Student: What chemical problem does this site on the DinB family protein from Actinomycetes pose?

Tutor: Its helices present aromatic and aliphatic side chains close to arginines and a glutamate. A binder has to cover the greasy surface while leaving those charges access to water or a partner. All the structures and binding effects we discuss are computed predictions, not measurements.

Student: The target sequence is: MSFLDYLREAVIGKLAGLSDEDARRPKVASGTSLLWLVRHLTVVELNWFEWAYQGIGEEPRESDEVPLDGATVAEEIAAYRDAIARANKVAAAVGADLDRPGARSLRPGGEAPSMRWVLVHMIEETGRHAGHADIIREQLDGAVGR

The starting minibinder is: MNERVYEIYDEYSDMFYDFLVEEKGLSEDEAEDLYEAMGDLYFSYAEENEGDLSEDEDIFELLAEAFLEVIEEIEQ

Computed backbone of the complex, before any changes:
Amino acid sequence: MSFLDYLREAVIGKLAGLSDEDARRPKVASGTSLLWLVRHLTVVELNWFEWAYQGIGEEPRESDEVPLDGATVAEEIAAYRDAIARANKVAAAVGADLDRPGARSLRPGGEAPSMRWVLVHMIEETGRHAGHADIIREQLDGAVGR
Amino acid sequence: MNERVYEIYDEYSDMFYDFLVEEKGLSEDEAEDLYEAMGDLYFSYAEENEGDLSEDEDIFELLAEAFLEVIEEIEQ
């Protein structure tokens, strides 16, 4: 959890000092923005820890269910931190028993994921997107003279 | 070996070294040893899974697995 928290904070840190407008601006070839990355990670946290591992909720969340129109940095970071706190509570309840399977399979006919698998996947998602956030922030800083 | 395996390592492995020093408080020598062990695991995983690594996410997942394996050795 501590390395995953380190990566989570690295993502949040890339939004420091940005206006809501700049954080919503699409960058890189895919058209991804920093706010989209934070929203995406928020959804991924809730889907893997709550929906899949705990079996809470009927359907997995989708990151594009609510448009980013009017979204603010402060609101999206608050939602992400709330999802992180909820995810960490799930992981803490598992403790050292990382190989115990969760409630639901992500694939038809597949086994429900272990907490170990969820943690590996979250490190991949969060680490990869921290790298994307670095690139986007560098582009934004270059556009405004930094 | 897939070129993306080396590229992803080069792009993302530094975060692990920084974590070992900044959060775990390891000396630079201790962090270097664990960082090298993580790299050895990652490249071993990549070799074992050669042919199955078509997407960057799959490759990064092996790096994440190596990260977690080394972290577990530090923690009791």
């Amino acid at each position: 959890m501590s390395f995953l928290d380190y990566l989570r904070e690295a993502v949040i840190g890339k939004l420091a000092g940005l206006s809501d407008e700049d954080a919503r601006r699409p960058k890189v070839a895919s058209g991804t923005s920093l706010l989209w990355l934070v929203r995406h990670l928020t959804v991924v946290e809730l889907n893997w820890f709550e929906w899949a591992y705990q079996g809470i909720g009927e359907e997995p969340r989708e990151s594009d269910e609510v448009p980013l129109d009017g979204a603010t940095v402060a609101e999206e970071i608050a939602a992400y931190r709330d999802a992180i706190a909820r995810a960490n509570k799930v992981a803490a309840a598992v403790g050292a028993d990382l190989d115990r399977p969760g409630a639901r399979s992500l694939r038809p006919g597949g086994e429900a994921p272990s907490m170990r698998w969820v943690l590996v996947h979250m490190i991949e998602e969060t680490g990869r997107h921290a790298g994307h956030a670095d690139i986007i922030r560098e582009q934004l800083d270059g556009a405004v003279g930094r | 070996m897939n070129e993306r395996v080396y590229e992803i390592y080069d792009e993302y492995s530094d975060m692990f070294y920084d974590f070992l020093v900044e959060e775990k408080g390891l000396s630079e020598d201790e962090a270097e040893d664990l960082y090298e062990a993580m790299g050895d695991l990652y490249f071993s995983y990549a070799e074992e899974n050669e042919g199955d690594l078509s997407e960057d996410e799959d490759i990064f997942e092996l790096l994440a697995e190596a990260f977690l394996e080394v972290i577990e050795e530090i923690e009791q």

What does F to Y at binder position 60 do?

Tutor: It scores far below the start. F60, in the binder's third helix, rests against target E124, G127 and R128, whereas the mutant has no reliable pose. The added hydroxyl may lack room or a hydrogen-bond partner.

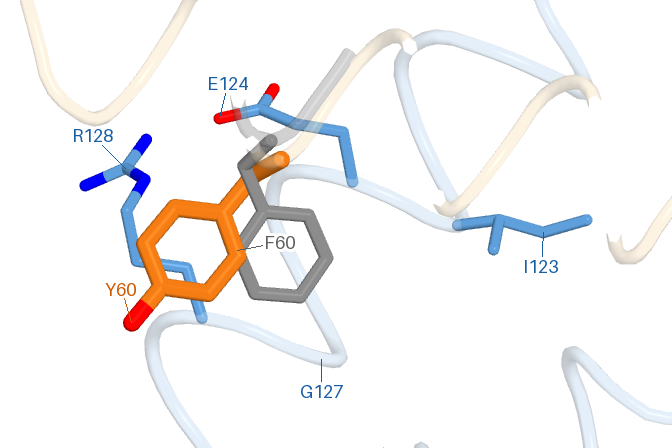
F to Y at position 60 near target E124, G127 and R128, with the old side chain gray, the new one orange and target residues blue. Each close-up shows one of several predicted models, with close polar atoms joined by dashes; the text counts only contacts that most of the models share.

Student: What about Y to Q at position 12, E to H at 61 and E to D at 69?

Tutor: This mutant scores above the start and becomes the current lead. H61 lies against target W117 and V120, which the glutamate only grazed. Q12, in the first helix, largely gives up tyrosine's contacts with target G127 and R128. D69 brushes target R116, and binder M15 gains target Y6. Removing a negative charge near target E124 may help, but no single substitution can take the credit.

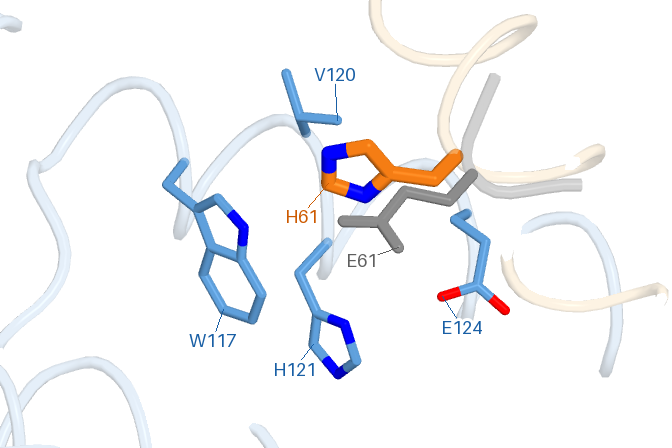
E to H at position 61, with target W117, V120 and E124.

Student: And F to Y at position 19?

Tutor: That scores far below the current lead. F19, in the first helix, covers target S2, F3 and Y6. With tyrosine, no dependable pose emerges, perhaps because a polar tip suits this spot poorly.

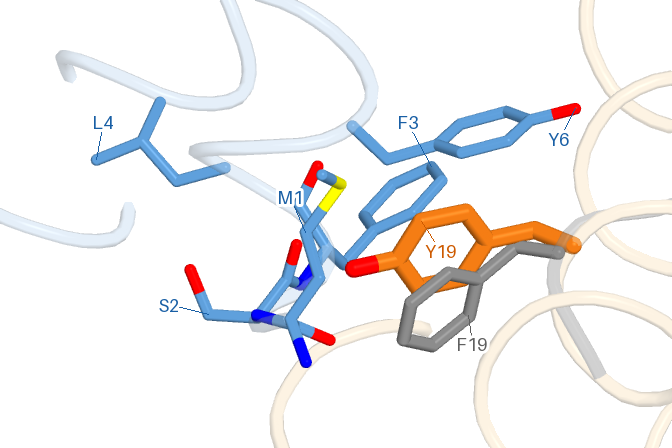
F to Y at position 19, overlaid on the earlier pose beside target S2, F3 and Y6.

Student: How does E to A at position 72 fare?

Tutor: Far below the current lead. Binder E72 forms a salt bridge with target R116, while alanine makes no lasting contact, and binder M15 also loses target Y6. The charge pair probably anchors this end of the third helix.

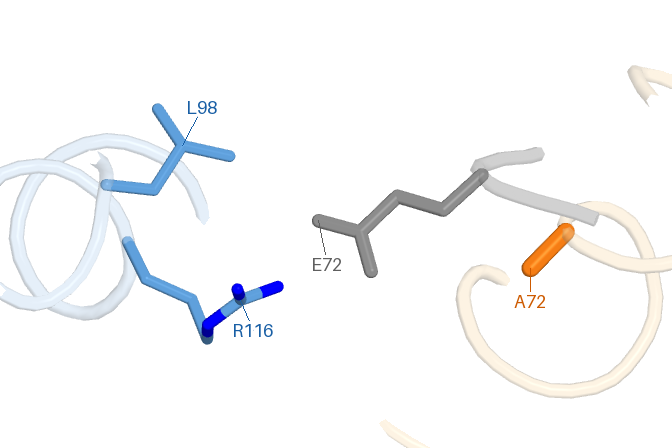
E to A at position 72, with target L98 and R116.

Student: What happens with F to R at position 67?

Tutor: The mutant scores below the current lead. Both side chains reach from the third helix to target F3, so the contacts don't explain the drop. A charge beside that ring may be costly.

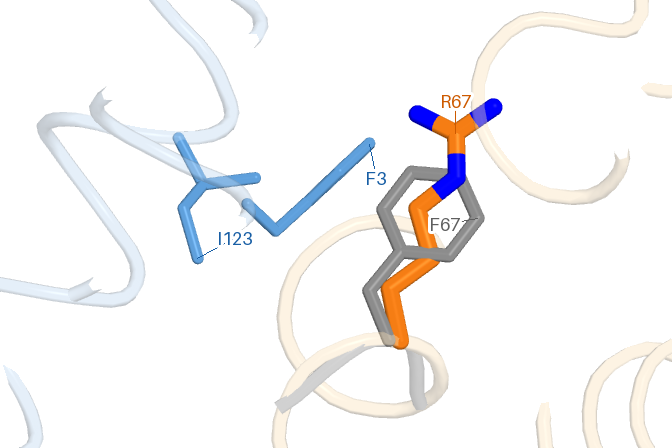
F to R at position 67, with target F3 and I123.

Student: And D to E at position 18, E to K at 57 and F to L at 60?

Tutor: They score about level with the current lead, which stays. Position 18 still skims target Y6. K57 removes a like charge near target E124 but finds no steady partner, and L60 keeps target E124 while losing R128. Gains and losses may cancel.

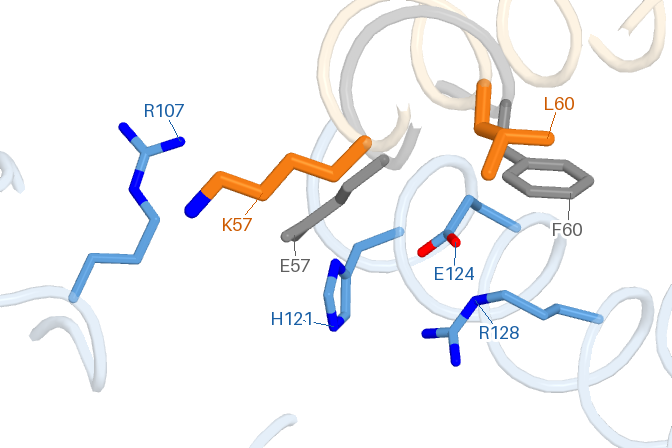
F to L at position 60 and E to K at 57, with target E124 and R128.

Student: What about F to L at position 67?

Tutor: It scores far below the current lead. Phenylalanine meets target F3, but leucine leaves the binder without a convincing pose. Being hydrophobic is apparently not enough here.

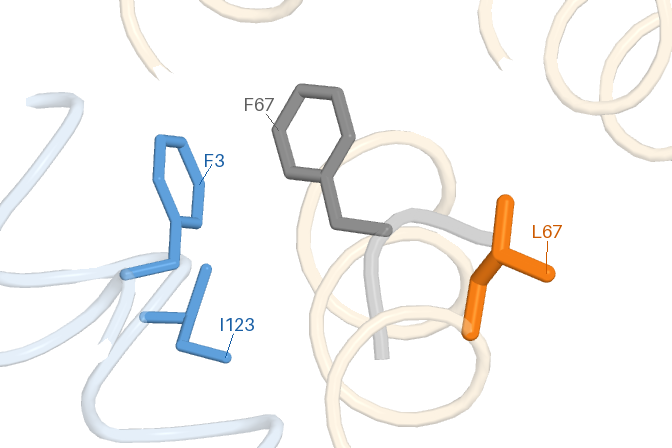
F to L at position 67, overlaid on the earlier pose near target F3 and I123.

Student: How about F to L at position 16, E to I at 23 and E to V at 65?

Tutor: Together they score far below the current lead. L16 hardly reaches target F3, which the ring covered. I23 keeps target M1 and Y6, and V65 keeps target V120. However, target Y6 loses its contact with binder M15 and its hydrogen bond with binder E22. The first helix seems less well seated, though the blame can't be divided.

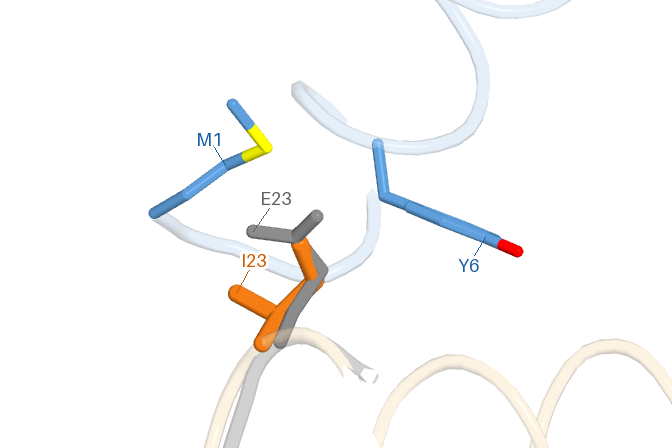
E to I at position 23, with target M1 and Y6.

Student: And E to I at position 65?

Tutor: This mutant scores far below the current lead. Isoleucine touches target V120 as glutamate did, but binder A64 loses V120, and binder M15 trades target Y6 and L7 for G127. Branching next to the backbone may shift how the helices sit.

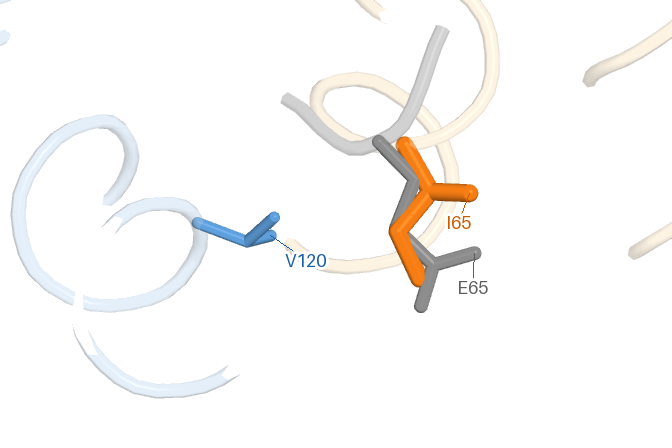
E to I at position 65, with target V120.

Student: What does H to D at position 61 do?

Tutor: It scores far below the current lead. Histidine's contacts with target W117 and V120 give way to an uncertain pose. A short acid plausibly suits neither those nonpolar residues nor nearby target E124.

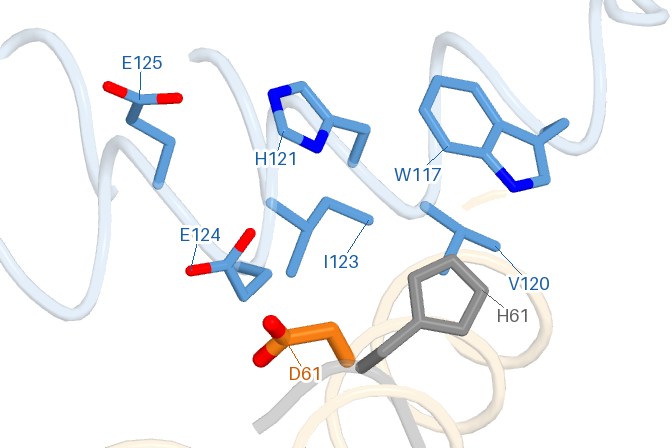
H to D at position 61, overlaid on the earlier pose near target W117, V120 and E124.

Student: And F to Q at position 19?

Tutor: Far below the current lead, with no trustworthy pose. Glutamine presumably cannot replace the broad nonpolar face that phenylalanine offers target S2, F3 and Y6.

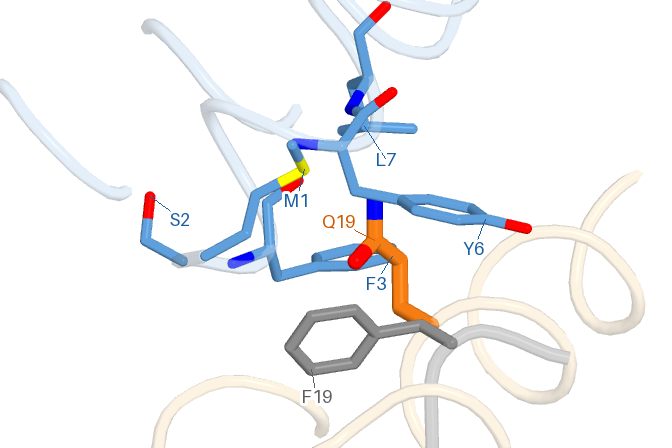
F to Q at position 19, overlaid on the earlier pose beside target S2, F3 and Y6.

Student: What about F to Q at position 67?

Tutor: It scores above the current lead and replaces it. Glutamine meets target F3 just as phenylalanine did, so the contacts leave the gain unexplained. A slim, neutral chain may fit better than a ring, a charged arginine or a branched leucine.

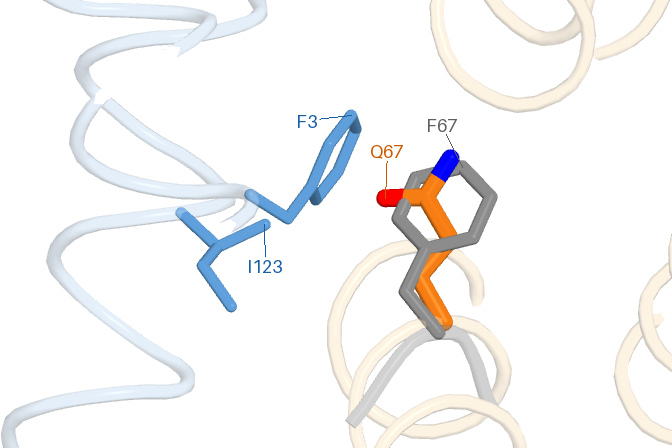
F to Q at position 67, with target F3 and I123.

Student: And F to W at position 19?

Tutor: The mutant scores above the current lead and is carried forward. W19 retains target S2, F3 and Y6 and adds a hydrogen bond to the backbone of target M1. Binder L68 also gains target R116. Tryptophan may combine the broad face that glutamine lacks with a donor better placed than tyrosine's hydroxyl.

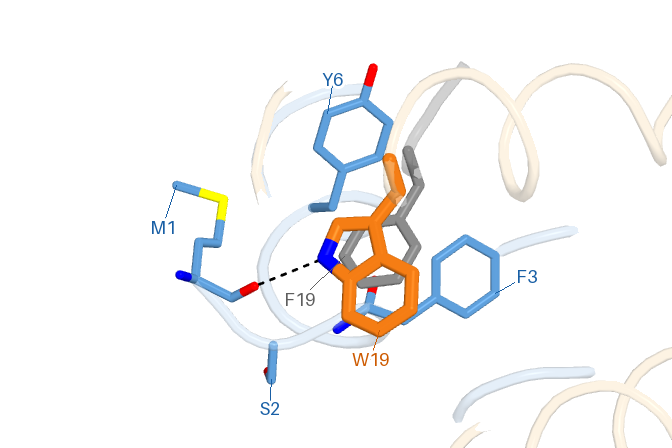
F to W at position 19, with target M1, S2, F3 and Y6.

Student: How do E to K at position 23, H to A at 61 and Q to N at 67 fare?

Tutor: They score far below the current lead. The original side chains touch target M1 and Y6, V120, and F3, respectively, but the mutant has no reliable pose. Charge reversal or either shortened side chain could be responsible.

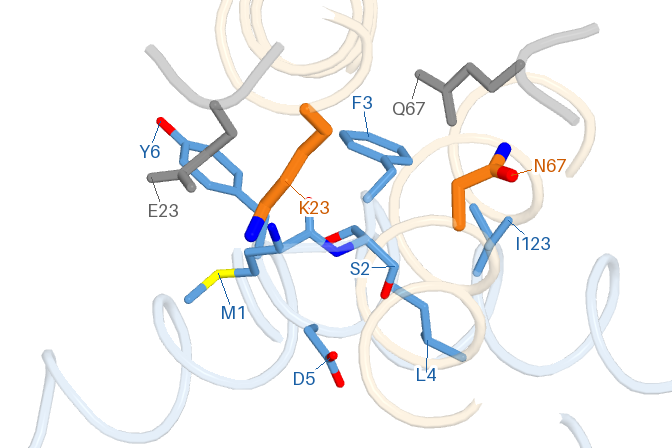
Q to N at position 67 and E to K at 23, overlaid on the earlier pose near target M1, F3 and Y6.

Student: What about M to R at position 15, D to S at 18 and E to L at 23?

Tutor: They score roughly even with the current lead and aren't kept. R15 swaps target Y6 and L7 for A10 and a salt bridge with target D134. Binder S18 and E22 now lie against target Y6, while L23 loses it and scarcely reaches target M1. The new contacts may merely offset the lost ones.

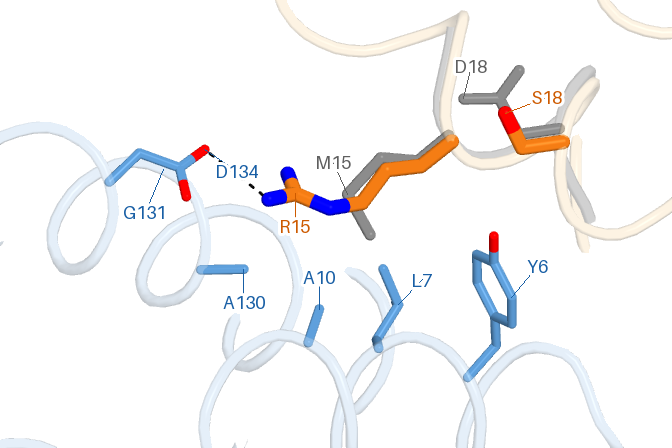
M to R at position 15 and D to S at 18, with target Y6, A10 and D134.

Student: And A to I at position 64?

Tutor: That scores far below the current lead. A64 nestles among target V120, I123 and E124, and with isoleucine no credible pose remains. The space probably cannot hold the extra bulk.

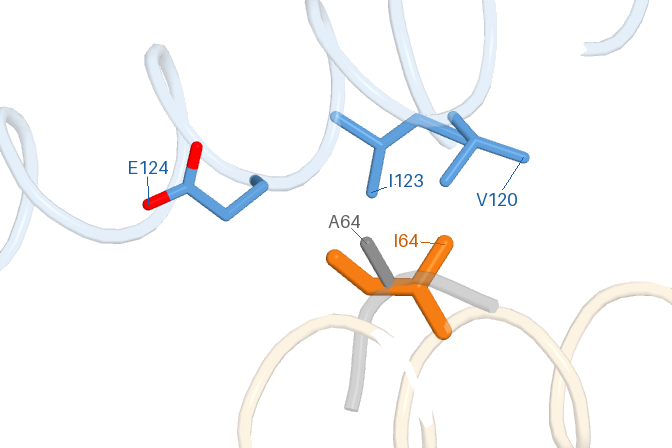
A to I at position 64, overlaid on the earlier pose among target V120, I123 and E124.

Student: Which design comes out best overall?

Tutor: The one carrying Q12, W19, H61, Q67 and D69. It scores far above the start, with a confidently predicted interface. Its sequence is: MNERVYEIYDEQSDMFYDWLVEEKGLSEDEAEDLYEAMGDLYFSYAEENEGDLSEDEDIFHLLAEAQLDVIEEIEQ

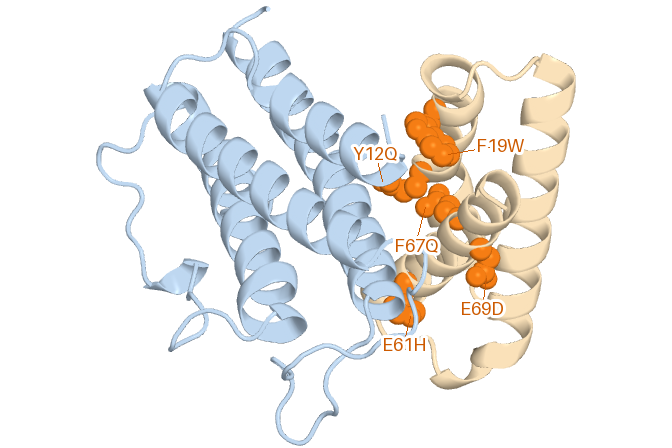
The final complex, with the target pale blue, the binder pale orange and side chains that differ from the start as orange spheres.

Student: So what does this target want from a binder?

Tutor: The predictions favor two helices sharing the surface. On the first, they favor tryptophan at 19, covering target F3 and Y6 and bonding to the M1 backbone. The best design also keeps binder F16 against target F3, with M15, E22 and E23 around target Y6.

On the third helix, they favor a small residue at 64, neutral glutamine at 67 and an acid at 72 facing target R116. Histidine at 61 accompanies them beside target V120. Binder L68 and I71 add nonpolar cover, and E57 and F60 meet target R128, though these contributions aren't established individually.

The predictions argue against tyrosine at 19 or 60, glutamine at 19, aspartate at 61, isoleucine at 64 or 65, leucine or arginine at 67, and losing the charge pair at 72.